# Side-chain swaps in a minibinder for a YkgJ family protein

The site on this bacterial YkgJ family cysteine cluster protein posed a problem of mixed charge. Its helices displayed glutamates among a few hydrophobic groups, while neighboring loops were rich in lysine and arginine. A 76-residue helical minibinder had to accommodate both. All structures and binding effects described here were inferred by computation, not observed in experiments.

Target sequence: MKNITSELDSILKQYSSFEIRVGKAIGDICAKHCSVCSSVCCKPEFCRETIESSFLSLLNKKFPPVSGYSKKGGWLTETGCILSAGRPPVCYEYLCSSIMEVQPDDMHRYVINVLSMLVSHIGKYTLGRRHLIEILDEKELKKLKIIRFKKQLNEAETAFNAFKSYIKNEYLDKTSLQAFEKIVSPPDSIIVTLHSTCQSVCRV

Starting binder sequence: MDDSELGEIYYQIRKFIRKLIKALDDGDIDVDEAFDRAIAYAAELPSDEFKQEFLNYMYDRIDEEVFEELRRRILR

Co-folded model of the target and the binder:
Amino acid sequence: MKNITSELDSILKQYSSFEIRVGKAIGDICAKHCSVCSSVCCKPEFCRETIESSFLSLLNKKFPPVSGYSKKGGWLTETGCILSAGRPPVCYEYLCSSIMEVQPDDMHRYVINVLSMLVSHIGKYTLGRRHLIEILDEKELKKLKIIRFKKQLNEAETAFNAFKSYIKNEYLDKTSLQAFEKIVSPPDSIIVTLHSTCQSVCRV
Amino acid sequence: MDDSELGEIYYQIRKFIRKLIKALDDGDIDVDEAFDRAIAYAAELPSDEFKQEFLNYMYDRIDEEVFEELRRRILR
């Protein structure tokens, strides 16, 4: 606590704030399946990353869960993961096939995939080419630069706002697509559709 | 293979890559040695699906030129 740089403290606050907001949005999408089926959304094997990562360990101290880590189940209970922040990014990325299968089309699947990748995105390139959660030595956290983190965060925030607009309005404009593309490349089927739509309605 | 075994393999892929990139960044190994270790590890992966996951995780962690050669060698 006393040895946290002002840059690291700012990164911890901004990362956790963003993670919590995205986690709620993912949870809202998953709520039908989580409340109906018995399967757990995340895998206990990945929970070890919360112990190994110096950054996630600091988040767990800042947002302490109500119960302890279990060697067998990690942070998972019958009602889901007890962490509010500091989950391994991979836990947001692996949406079950049941959720993806019920989506109306490839555009909805793409937009949900963008959402699933946002937490991973904000940690990229923070120390060289390493991701934030990959920093195992706490001393290296003191080398983090807020400018590098803010670039990834700004891209993810923009994409998250475009996601919220898309879910509300079911319309994807060029600016939203550009924001999504910084996170995840769209599949070919979506690219062809968007190019056709843009050509028919867009005027130079 | 059951869900626990799949999850363990994906976790081990990520762990290997994290250690490899840290060794490269710290100067403990050079790019040629990192490349050789990556090839040797990926050769032992049980399917093209796991090899693709390995490559996906490596993608943003090394220079594009090195990555494309790695991809060519692993997915031959």

Each mutant was made from, and compared with, the parent sequence, meaning the best design up to that point.

## 1. Position 10

Y to E at position 10 was predicted to improve binding and was carried forward. The tyrosine, in the binder's first helix, had rested against target F46. Glutamate preserved that contact and added a salt bridge to target K43, suggesting that an acid suited this spot, although contacts elsewhere also shifted.

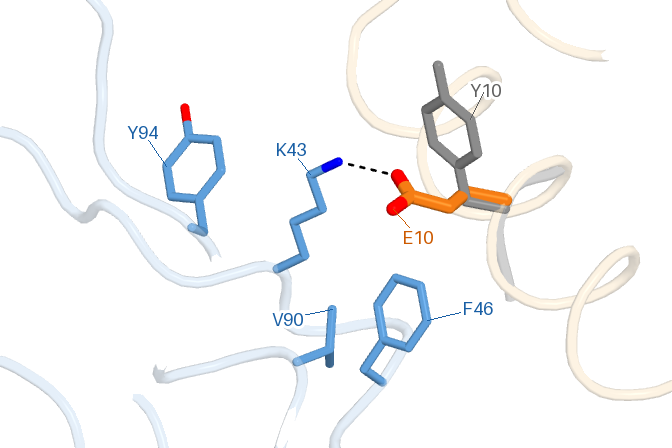
Y to E at position 10 near target K43 and F46, with the old side chain gray, the new one orange and target residues blue. Here and below, any dashes link polar atoms that lie close in one sampled model; the discussion ignores those that don't recur across predictions.

## 2. Position 25

D to Q at position 25 left predicted binding essentially unchanged and was not adopted. This first-helix aspartate had hydrogen-bonded to the backbone of target R129. Glutamine instead lay against target R130 and hydrogen-bonded to it, apparently an even trade.

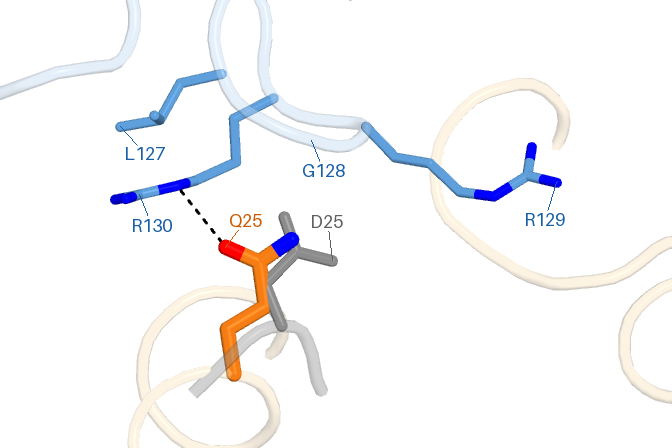
D to Q at position 25 beside target R129 and R130.

## 3. Position 63

The calculation was indifferent to D to G at position 63, so the parent sequence stayed. Neither residue in this binder loop made lasting contact with the target in this comparison, which may explain the tolerance.

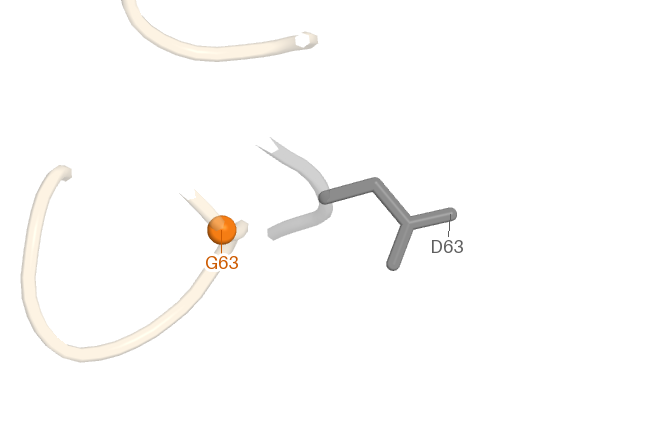
D to G at position 63, with the old binder overlaid on the new pose and no target residue close enough to draw.

## 4. Position 61

R to H at position 61 was favored by the calculation and retained. Arginine, in the third helix, had formed a salt bridge with target E134 and a backbone hydrogen bond with target R129. Histidine hydrogen-bonded to E134 and packed against it, while binder D60 regained a salt bridge with target K124. A compact polar ring may have fitted better beside the basic loop than a long cation.

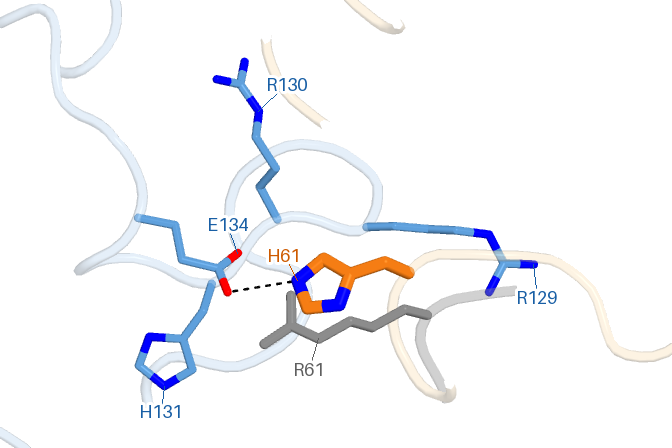
R to H at position 61 near target R129 and E134.

## 5. Position 11

Y to R at position 11 was predicted to impair binding severely and was rejected. The first-helix tyrosine had nestled among target E45, F46, R48 and E49 and hydrogen-bonded to E52. The mutant could not be placed reliably on the target. Despite the nearby acids, a positive charge probably could not replace the ring's broad packing surface.

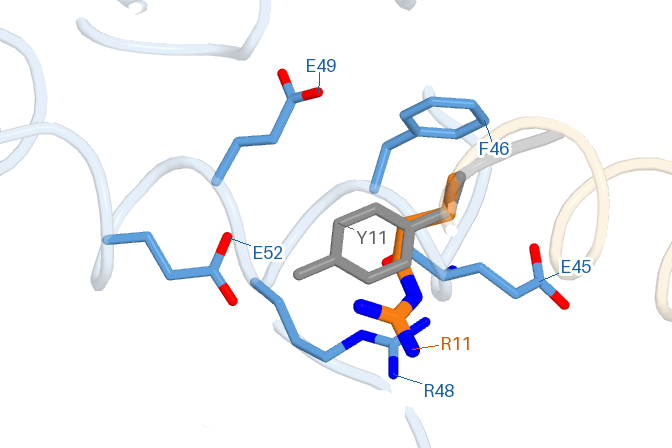
Y to R at position 11, overlaid on the earlier pose beside target F46, R48, E49 and E52.

## 6. Position 14

The calculation disfavored R to K at position 14, and the swap was dropped. Arginine had reached from the first helix to both F46 and V90 of the target, whereas lysine touched only F46. Since the charge was conserved, arginine's reach and flat guanidinium group probably mattered.

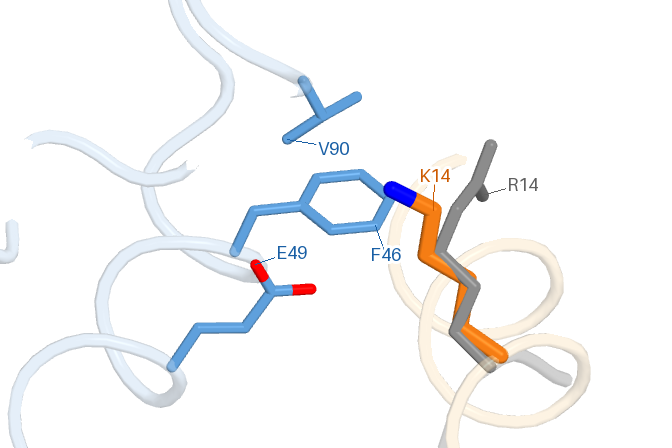
R to K at position 14 near target F46 and V90.

## 7. Positions 6 and 25

Together, L to I at position 6 and D to Q at position 25 were predicted to improve binding, and both were kept. Position 6, in the first helix, had no stable target contact before or after. Glutamine exchanged the aspartate's salt bridge with target R130 for a hydrogen bond and packing. That swap alone had been neutral in an earlier parent sequence, and the contacts did not reveal the source of the gain.

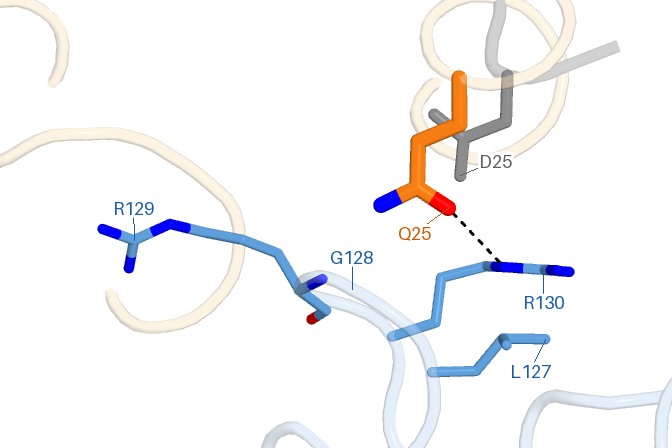
D to Q at position 25 beside target L127 through R130.

## 8. Positions 35, 57, 59 and 62

A mutant combining F to I at position 35, Y to R at position 57, Y to K at position 59 and I to V at position 62 was favored by the calculation and became the parent sequence.

In the third helix, position 57 traded a hydrogen bond to target E134 for a salt bridge with target E93. Loop position 62, which had only grazed target R129, now made a backbone hydrogen bond to it. Positions 35 and 59, in the second and third helices, remained without lasting target contacts. Binder R14 also paired with target E49, and binder R18 shifted its salt bridging from E49 and E134 to E52. No single swap could be credited.

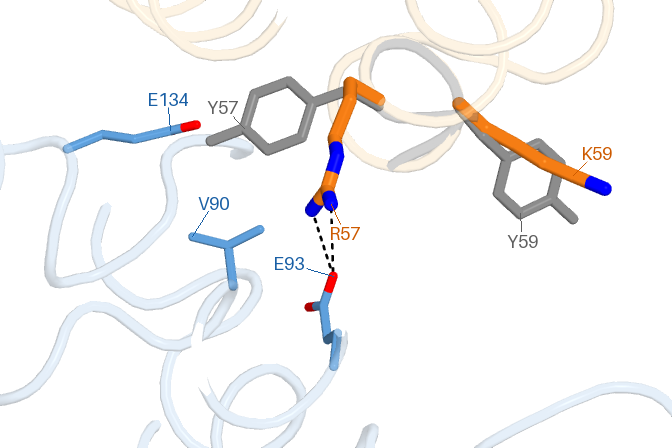
Y to R at position 57 and Y to K at position 59, with target V90, E93 and E134.

## 9. Position 7

G to A at position 7 made no appreciable difference to predicted binding and was left out. The added methyl group on the first helix firmed up glancing contacts with target K43, E45 and F46. However, binder E10 lost its salt bridge to K43, perhaps cancelling any benefit.

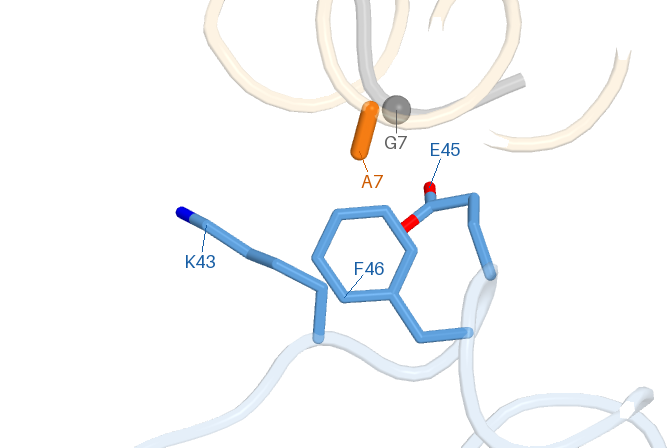
G to A at position 7 near target K43, E45 and F46.

## 10. Position 18

R to M at position 18 was predicted to impair binding, and arginine was retained. Methionine preserved this first-helix position's packing against target E134 and reached target L136, but could not form the salt bridge with target E52. Binder K15 paired with E52 instead, apparently without making up the loss.

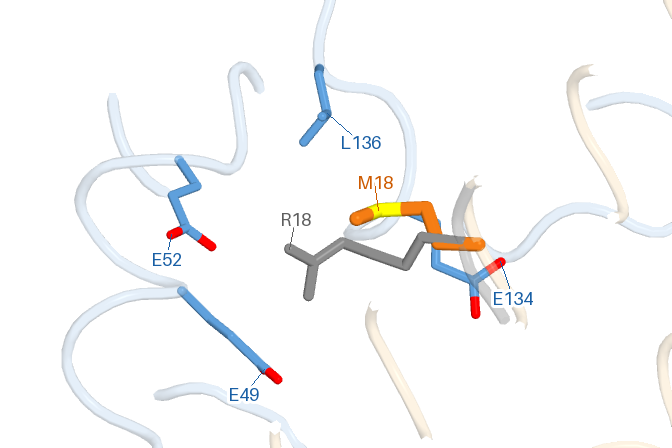
R to M at position 18 among target E52, E134 and L136.

## 11. Position 14

R to L at position 14 was strongly disfavored by the calculation and discarded. Leucine still touched target F46 but lost both the V90 contact and the salt bridge to E49. Taken with the lysine mutant, this suggested that the position needed reach as well as charge.

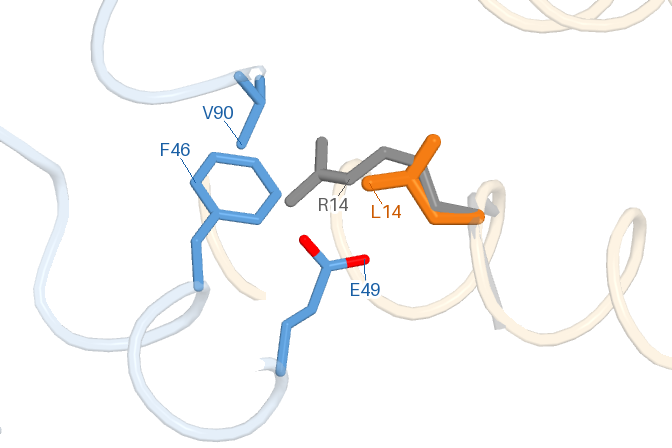
R to L at position 14 near target F46, E49 and V90.

## 12. Position 57

Binding was predicted to suffer from R to N at position 57, so the parent sequence stood. Short, neutral asparagine gave up the salt bridge to target E93 and found no steady replacement, and binder R14 lost contact with target V90. This supported a role for arginine here without showing that it had driven the gain in mutant 8.

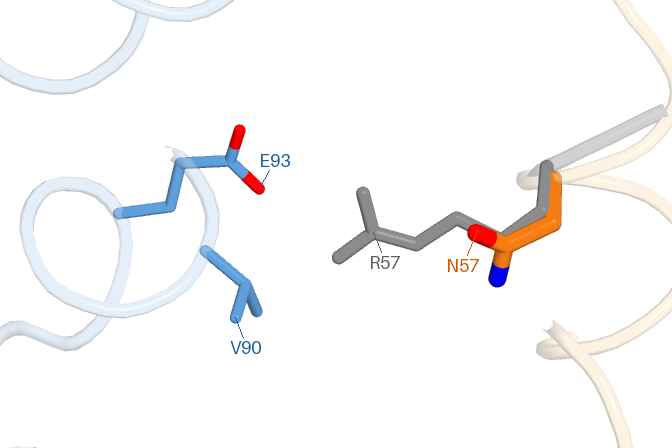
R to N at position 57 near target V90 and E93.

## 13. Position 25

Q to P at position 25 was disfavored by the calculation and set aside. Glutamine had hydrogen-bonded to the target's L127 backbone and to R130, also packing against the latter. Proline maintained none of this. It cannot donate hydrogen bonds and may also have strained the end of the first helix.

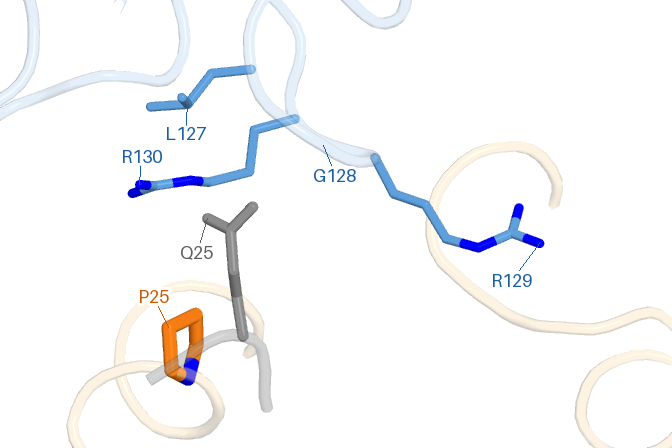
Q to P at position 25 beside target L127 and R130.

## 14. Positions 7, 8, 10 and 22

Combining G to A at position 7, E to Y at position 8, E to R at position 10 and K to E at position 22 was predicted to impair binding greatly, and none was kept. No dependable pose emerged.

In the parent sequence's first helix, E8, E10 and K22 had formed salt bridges with target R48, K43 and E140, respectively. Removing or reversing those charges plausibly disrupted the pairing. Alanine at position 7 had been tolerated alone, but the other swaps could not be separated.

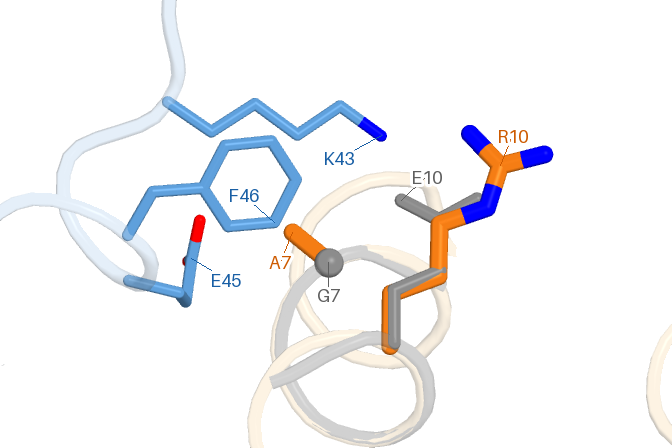
E to R at position 10 and G to A at position 7, overlaid on the earlier pose beside target K43, E45 and F46.

## 15. Position 18

The calculation strongly disfavored R to Y at position 18, and the mutant was rejected. Tyrosine lay against target R130, E134 and L136 and hydrogen-bonded to the E134 backbone. Yet the salt bridge to target E52 was gone, as with methionine, and binder Y11 no longer packed against E52. Extra contact surface seemed a poor substitute for the charge.

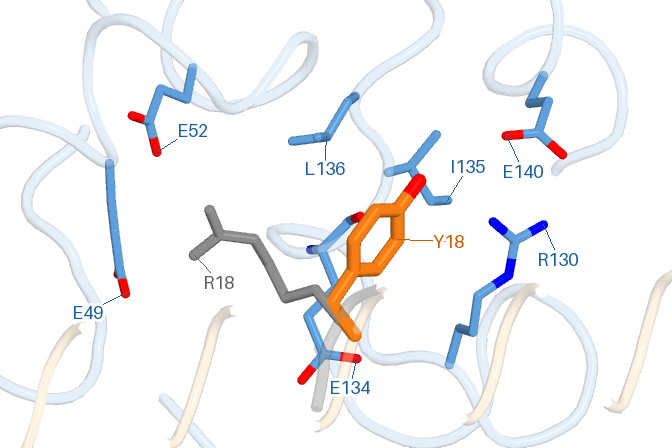
R to Y at position 18 among target E52, R130, E134 and L136.

## 16. Positions 3, 14, 57 and 62

D to Y at position 3, R to M at position 14, R to K at position 57 and V to Q at position 62 were jointly predicted to impair binding severely and were not adopted. The complex could not be modelled with confidence.

Binder D3, in the first helix, had only brushed target K43, whereas binder R14, R57 and V62 had engaged the target's F46/E49/V90 patch, E93 and R129, respectively. Earlier results made the loss of R14 a likely contributor, though this mutant did not isolate it.

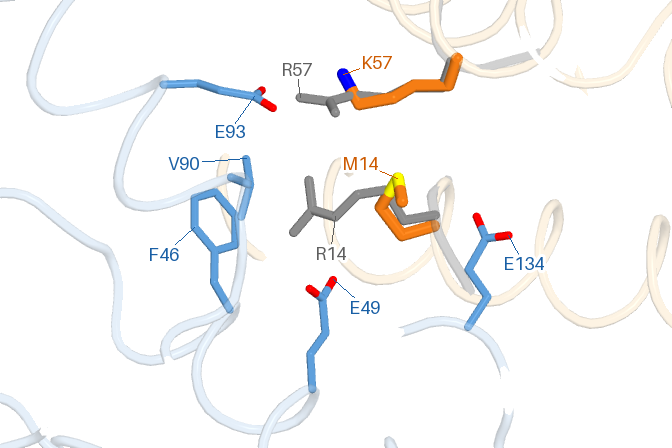
R to M at position 14 and R to K at position 57, overlaid on the earlier pose near target F46, E49, V90 and E93.

## The resulting design

Mutant 8 was the best overall, with a confidently modelled interface and far better predicted binding than the starting design. It differed from the start by binder I6, E10, Q25, I35, R57, K59, H61 and V62.

Final binder sequence: MDDSEIGEIEYQIRKFIRKLIKALQDGDIDVDEAIDRAIAYAAELPSDEFKQEFLNRMKDHVDEEVFEELRRRILR

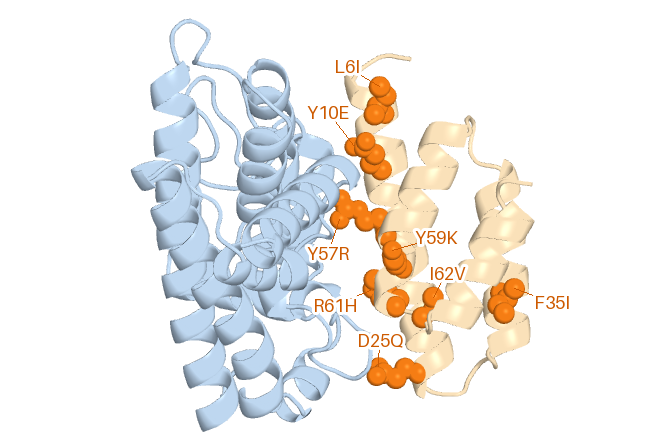
The final complex, with the target pale blue, the binder pale orange and side chains changed from the start shown as orange spheres.

## What the predictions favored

The first helix carried much of the interface. The predictions favored tyrosine at binder position 11 against target R48, E49 and E52, arginine at 14 spanning target F46, E49 and V90, and arginine at 18 facing target E52. An acid at binder position 10 suited target K43, while glutamine or aspartate at 25 suited the loop around target R130. On the third helix, they favored arginine at 57 for target E93 and histidine at 61 for target E134.

Binder E8, K22 and D60 paired with target R48, E140 and K124, respectively, but were never swapped individually. The predictions argued against replacing Y11 with arginine, shortening or neutralizing R14, trading the charge of R18 for packing, and placing asparagine at 57 or proline at 25.